# Side-chain substitutions in a nanobody against UPF0235 protein ENI68_04025

The target is UPF0235 protein ENI68_04025 from Gammaproteobacteria: MTGATFYYWQGKTLVLRLHVQPRASRDEFCGLYGDSLKVRITAPPADGKANRHLRKYLATVFQVPTSRVNLLRGASSRSKQFTIENPRQLPGAIQPPNLKPRA

The starting nanobody, numbered sequentially rather than by an antibody scheme, is: QVQLVESGGGMVQPGGSLRLSCAASGFTFSKYNVSWVRRAPGKGPEWVSTIDYDGGEKNYADSVKGRFTISRDNAKNTLYLQMNSLKPEDTALYYCAAFIGSKMEFHWGQGTQVTVSS

A model of the two together, with the target as the first chain:
Amino acid sequence: MTGATFYYWQGKTLVLRLHVQPRASRDEFCGLYGDSLKVRITAPPADGKANRHLRKYLATVFQVPTSRVNLLRGASSRSKQFTIENPRQLPGAIQPPNLKPRA
Amino acid sequence: QVQLVESGGGMVQPGGSLRLSCAASGFTFSKYNVSWVRRAPGKGPEWVSTIDYDGGEKNYADSVKGRFTISRDNAKNTLYLQMNSLKPEDTALYYCAAFIGSKMEFHWGQGTQVTVSS
């Protein structure tokens, strides 16, 4: 299976589409939801807490400083997009970018 | 070893019905969310539907709502997709996918072909 429904690359920057369920019992990725990856997080939805929590969680997953994880869209929406600059680790669900010159 | 095997595809006329099955083995099927994803010729993957591990939540792409029904039988380790009122644009290779959240990994079957034409 090539291509993905929930992410794309802009150069070395990963753009990740998320569907967020707050106030969960634990942080976890839950699989496909439309063109997004569903994620449950323990943080409440209010006062930007979900967004800050997601930045930290994604930074851990992709092994980058939080300064390289930015909210692109959806500050007050469950449908969010984050950018991750030059991730050091890619989970198995995400394929590396097809950059020209690869060899 | 994790295995997913789709079946039930075939050729059908517009307006017809098919029921796809996905037999799972090599893991505890009832612990994981599972999805149907399709790929039409020359196009990228398109999410069709997801069902939670216990069957409690089901979600559908807008293009299939009201026509397709996802279900699972955890006792038989099987995922189903009932497809009614089929249209030519439903022609695709249909894949079953299990998501292992603790590893953030997908396991895919080889797909079953559905062809809708006159």

Every structure and binding outcome here is computed, and none is measured.

## CDR3 and the target strand around F29

The first mutant changes F to L at position 99, in the binder's CDR3, where the ring rests against target F29, C30, G31 and L37. For this variant, we'd expect weaker binding than for the starting design, which remains the incumbent. No reliable bound structure emerges, so lost ring packing is only a possible reason.

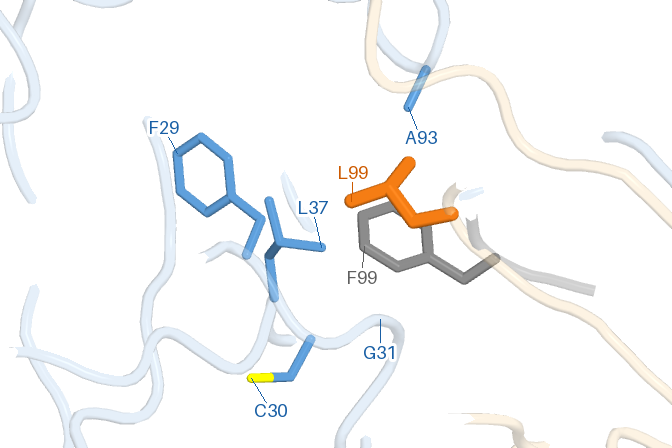
F to L at position 99 beside target F29, C30, G31 and L37, with the old side chain gray, the new one orange and target residues blue. Only one of the repeated predictions is pictured each time, with dashes for its possible hydrogen bonds; only those that persist from model to model count as bonds in the text.

The next mutant combines T to D at position 50, F to Y at 99 and M to L at 104. Binder T50 hydrogen-bonds to the backbone of target L32, and F99 covers the same strand. Binder M104 contacts target F29 and P91 and pairs its backbone with G92 and A93. Predicted affinity shows a large decline from the incumbent. The complex cannot be modelled with confidence, though charged or polar groups may be costly to bury here.

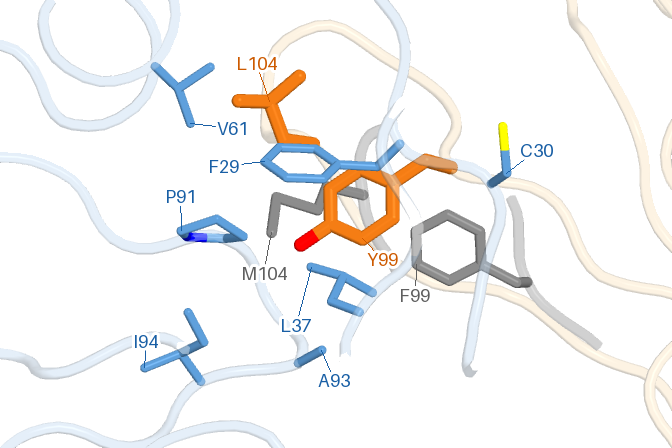
M to L at position 104 and F to Y at 99, near target F29, L37 and P91.

## The CDR loops around target K38 and R40

Binder N33, in CDR1, hydrogen-bonds to the backbone of target C30. Changing N to D at position 33 is predicted to boost affinity greatly, and this mutant becomes the incumbent. D33 lies against target C30 and forms salt bridges with K38 and R40. Nearby, binder D52 replaces E57 as a partner of target K38, and binder Y53 settles against R40. Because N and D are nearly the same size, charge complementarity is the likely reason.

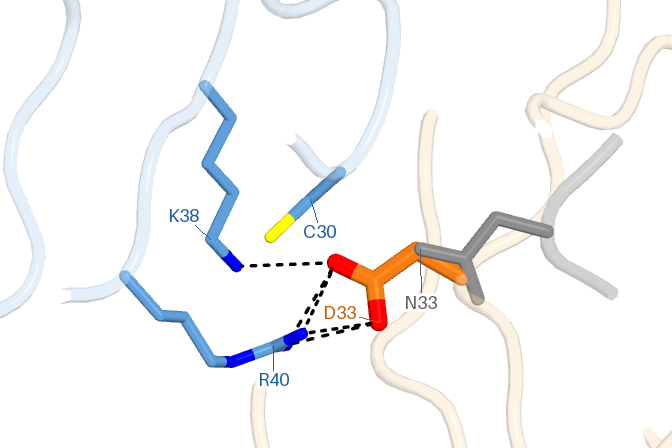
N to D at position 33, with target C30, K38 and R40.

Now take K to L at position 31, D to G at 33 and F to I at 99. Binder K31 only grazes target R26, whereas D33 pairs with target K38 and R40, and F99 covers F29 through G31. With these substitutions, the complex is expected to form far less readily. Its geometry is uncertain, but removing the acid plausibly contributes.

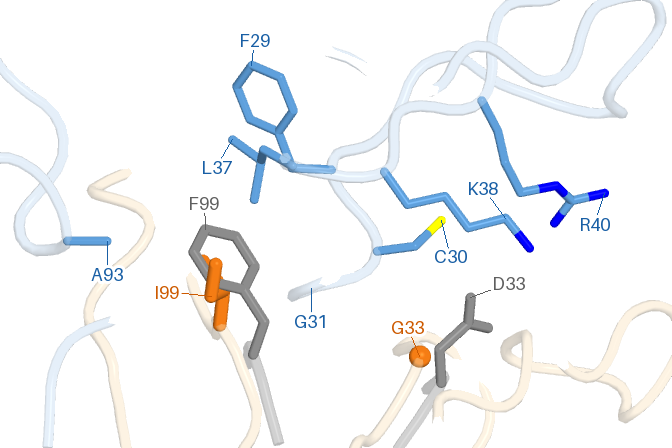
F to I at position 99 and D to G at 33, near target F29, C30, K38 and R40.

Another mutant pairs D to Y at position 33 with E to V at 105. Binder D33 holds the target's basic pair, while E105 just brushes target G92. The combination is a predicted gain for binding and becomes the incumbent. Binder Y33 hydrogen-bonds to target E28 and R40 and leans on E28 and C30, while V105 lightly meets A93. Binder E57 now bridges target K38 and R40, perhaps compensating for the missing aspartate. Neither substitution can be credited alone.

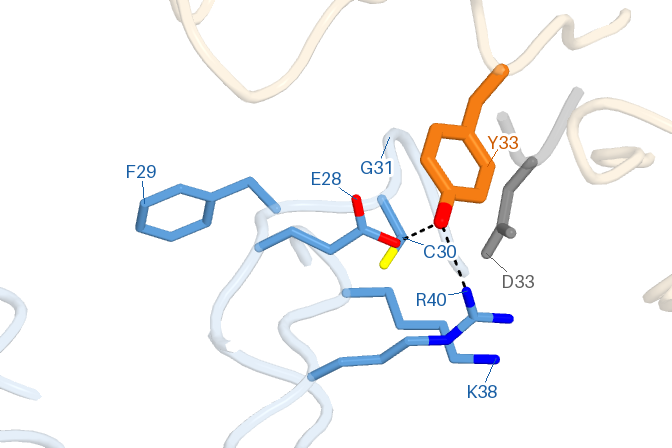
D to Y at position 33, with target E28, C30, K38 and R40.

Consider D to G at position 52 with G to H at 101. The original residues make only marginal contact with target R40 and F29, respectively. Once both substitutions are made, the binder is predicted to grip far more loosely than the incumbent does. G52 has no lasting contact, and H101 skims target E28 and F29. Binder Y33 loses target E28 and binder E57 loses R40, suggesting that peripheral residues can disturb the neighbouring polar network.

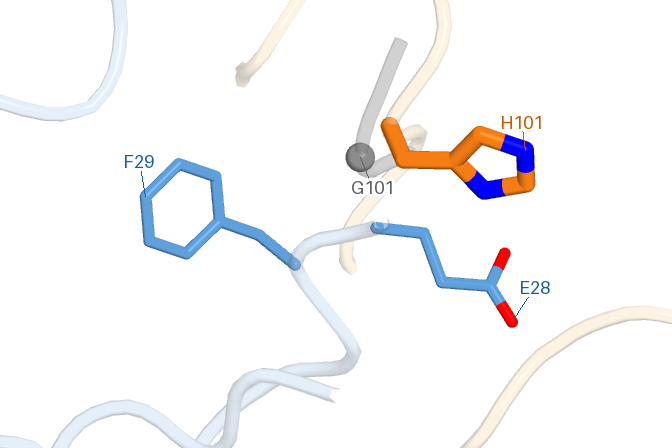
G to H at position 101, beside target E28 and F29.

## The surface from target F29 to P91 and its polar border

The following mutant carries F to L at position 99 and M to I at 104. Both original residues touch target F29, with F99 also reaching L37 and M104 reaching P91. We'd expect binding to be much weaker than the incumbent's. L99 keeps target F29 through G31 but not L37. I104 adds packing against target L37 and A93 yet loses the backbone bond to G92, and binder Y33 releases E28 and R40. The lost hydrogen bonds may outweigh the added packing.

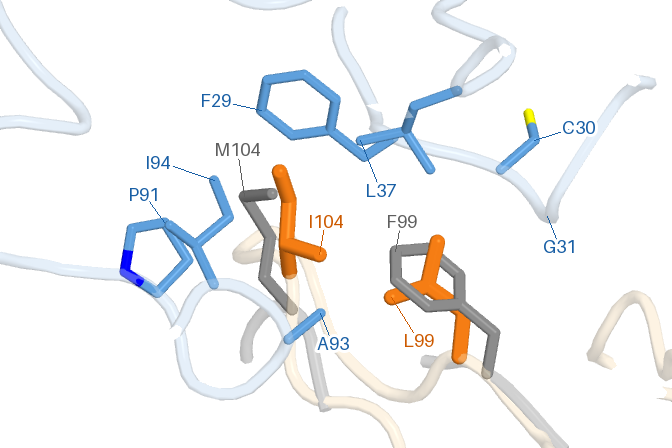
M to I at position 104 and F to L at 99, near target F29, L37, P91 and A93.

Next come Y to S at position 33, G to P at 101 and M to I at 104. Binder Y33 bonds to target E28 and R40, G101 grazes F29, and M104 lies on F29 and P91. Computed affinity falls steeply from the incumbent's. S33 bonds to the backbone of target C30, P101 brushes E28 and F29, and I104 retains methionine's contacts. Since binder E57 also loses target R40, poorer engagement of that arginine is one possible cause, and a loop constrained by proline is another.

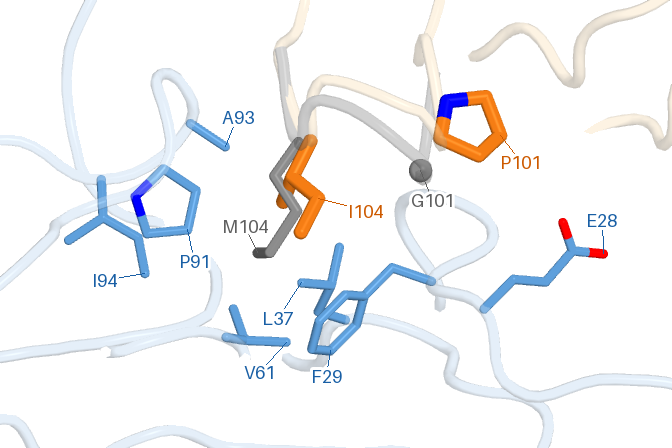
M to I at position 104 and G to P at 101, near target E28, F29 and P91.

Binder D52 sits at the edge of target R40, and F99 spans F29 through G31 and L37. Changing D to Q at position 52 together with F to Y at 99 is predicted to compromise affinity severely. No dependable arrangement is found, so the lost charge and the added hydroxyl both remain suspects.

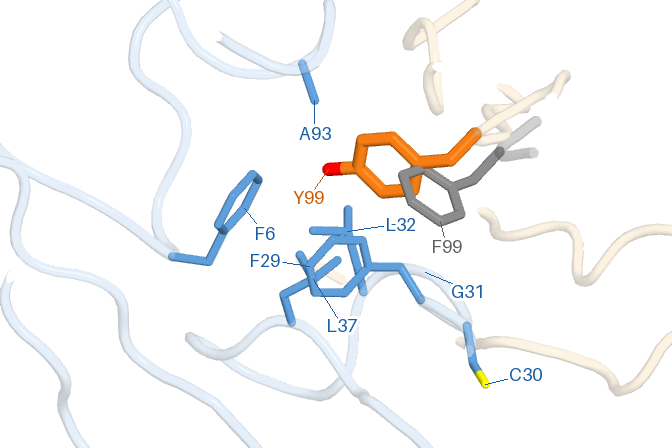
F to Y at position 99, among target F29, C30, G31, L32 and L37.

Now combine Y to D at position 33, V to M at 34 and F to L at 99. Binder Y33 bonds to target E28 and R40, V34 has no persistent target contact, and F99 covers F29 through G31 and L37. With these substitutions, the complex is expected to form more readily, and all three pass into the new incumbent.

Binder D33 and D52 each bridge target K38 and R40, binder Y53 rests on R40, and binder N59 hydrogen-bonds to the target's own Y33. M34 stays off the target, and L99 covers F29 through G31. The restored acidic cluster may help, but the contacts do not explain why leucine, unfavorable alone in the starting design, is accommodated here.

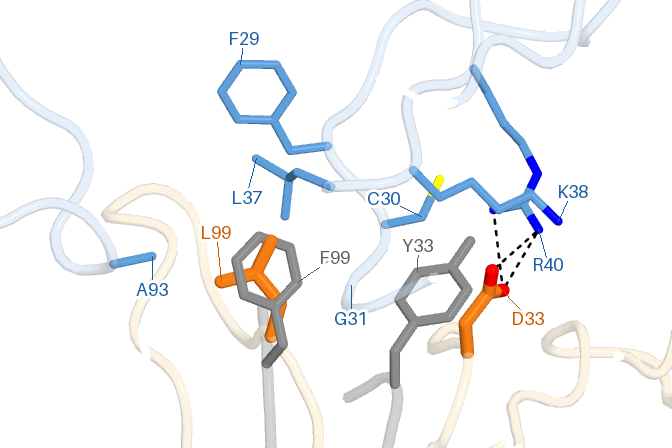
F to L at position 99 and Y to D at 33, with target F29, C30, G31, K38 and R40.

## Packing around target G31 and L32

Binder F106 contacts target F6, G31, L32 and A93. Changing F to M at position 106 is roughly binding-neutral in the prediction, so the incumbent keeps F106. M106 retains target L32 and A93, and binder S35 gains a hydrogen bond to the L32 backbone. A flexible hydrophobic chain apparently does enough of the ring's work.

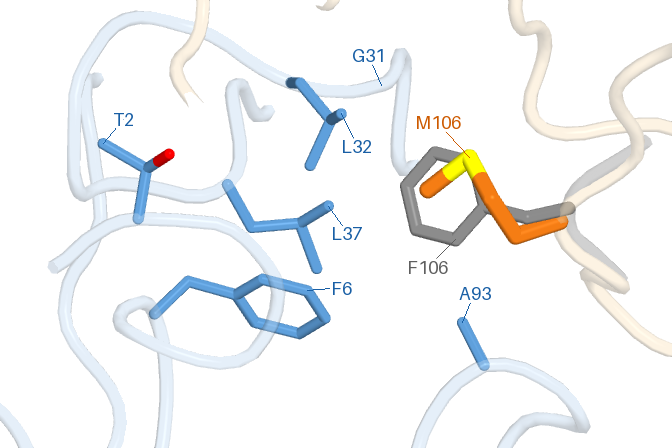
F to M at position 106, near target F6, G31, L32 and A93.

The next mutant has T to I at position 50 and L to P at 99. Binder T50 bonds to the backbone of target L32, and L99 covers F29 through G31. Once these substitutions are made, the modelled binder grips more loosely than the incumbent does. I50 trades the hydrogen bond for contact with target G31, Y33 and K38, while P99 loses F29. Binder M104 also loses its bond to target G92, so proline may be distorting CDR3.

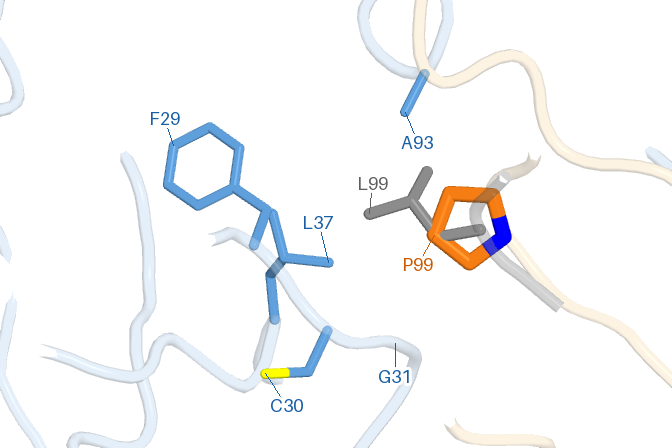
L to P at position 99, beside target F29, C30 and G31.

Take D to N at position 33, L to I at 99 and F to L at 106. Binder D33 pairs with target K38 and R40, while L99 and F106 together cover F29 through L32. For this variant, we'd expect far weaker binding than the incumbent's. No trustworthy complex is obtained, but the earlier comparison of N and D points to lost charge as part of the cause.

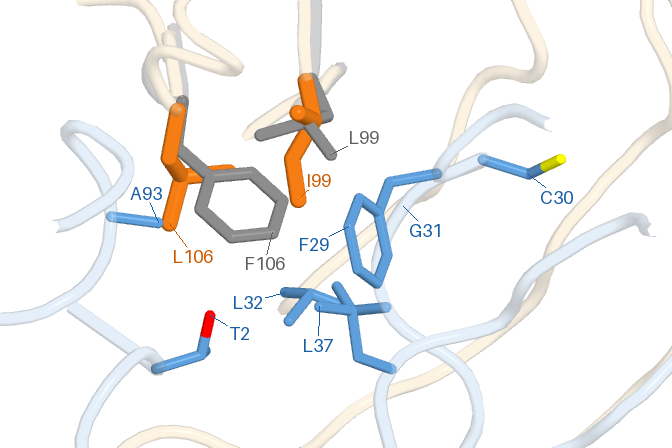
L to I at position 99 and F to L at 106, near target F29, G31, L32 and A93.

## Target R40 and the adjoining strand

Another mutant changes Y to V at position 53, L to V at 99 and V to Y at 105. Binder Y53 rests on target R40, L99 covers F29 through G31, and V105 skims G92 and A93. Predicted affinity drops sharply from the incumbent's. V53 scarcely reaches target R40, V99 keeps only G31, and Y105 lies against G92. Binder D52 also loses its salt bridges. The valines are probably too short to replace the side chains that were there.

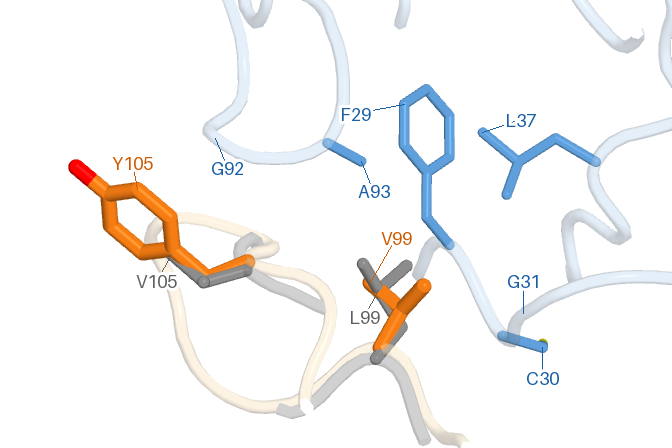
L to V at position 99 and V to Y at 105, near target F29, G31, G92 and A93.

Binder D33 bridges target K38 and R40, with binder Y53 alongside the arginine. Changing D to P at position 33 and Y to N at 53 is predicted to compromise affinity heavily. The binding mode is unresolved, but target R40 would presumably lose both an acidic partner and an aromatic neighbour.

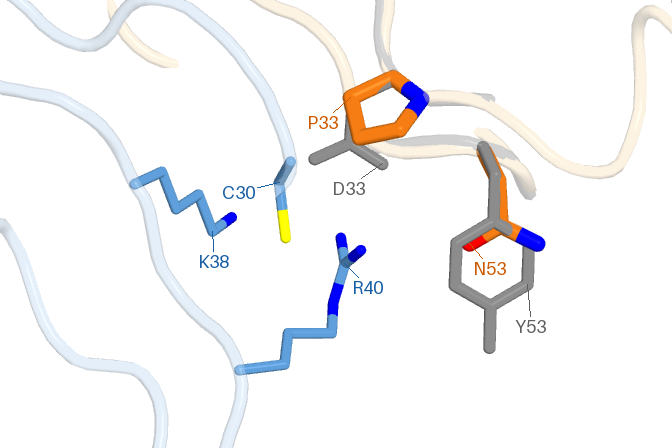
D to P at position 33 and Y to N at 53, laid onto the incumbent's pose beside target C30, K38 and R40.

Changing D to E at position 33 lengthens the acid that pairs with target K38 and R40. With this substitution, the complex is expected to form less readily. E33 keeps those salt bridges and presses against target C30 and K38, but binder D52 loses its bridge to K38. The extra methylene may crowd a site that the acids must share.

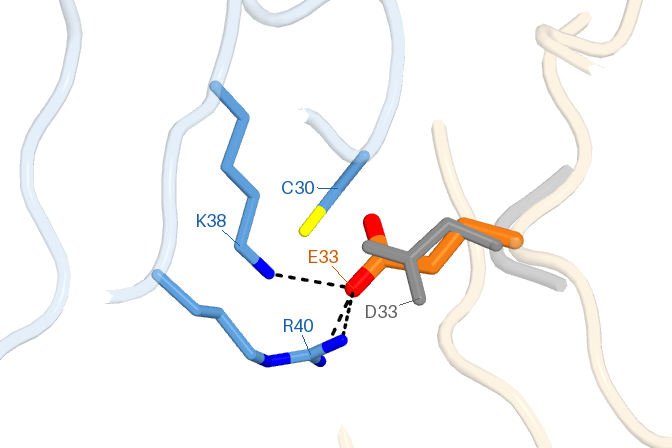
D to E at position 33, with target C30, K38 and R40.

## The whole interface

The best design overall carries N to D at position 33, V to M at 34, F to L at 99 and E to V at 105, and is predicted to bind far better than the start.

Its sequence is: QVQLVESGGGMVQPGGSLRLSCAASGFTFSKYDMSWVRRAPGKGPEWVSTIDYDGGEKNYADSVKGRFTISRDNAKNTLYLQMNSLKPEDTALYYCAALIGSKMVFHWGQGTQVTVSS

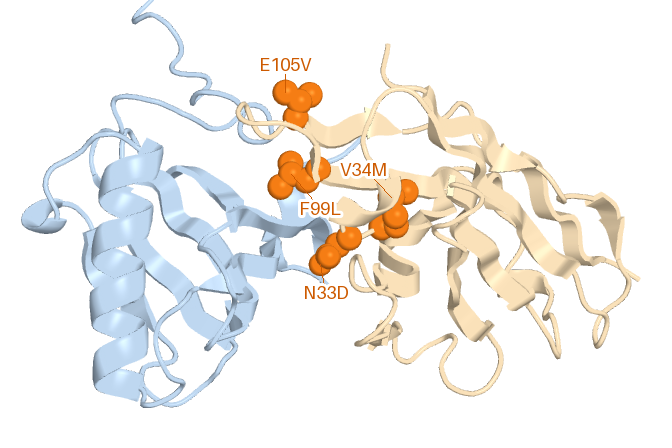
The final complex, with the target pale blue, the binder pale orange and side chains that differ from the start as orange spheres.

The predictions favor an acidic cluster facing target K38 and R40, built from binder D33, D52 and E57, with the ring of Y53 against the arginine. Position 33 gives the clearest evidence: aspartate is preferred to glutamate and strongly preferred to asparagine, although a hydrogen-bonding tyrosine also appears in an improved mutant.

They also favor hydrophobic cover along target F29 through L32. Binder position 99 takes F or L depending on the rest of the design, and 106 accepts F or M. The best design keeps binder T50 and M104 hydrogen-bonded to the target backbone, and framework W47 against target L32 through G34.

The predictions disfavor mutants with G, S or P at binder position 33, or Y, I, V or P at 99, and those that replace T50, D52, Y53, G101 or M104. These substitutions appear only in combinations, so their individual costs remain uncertain.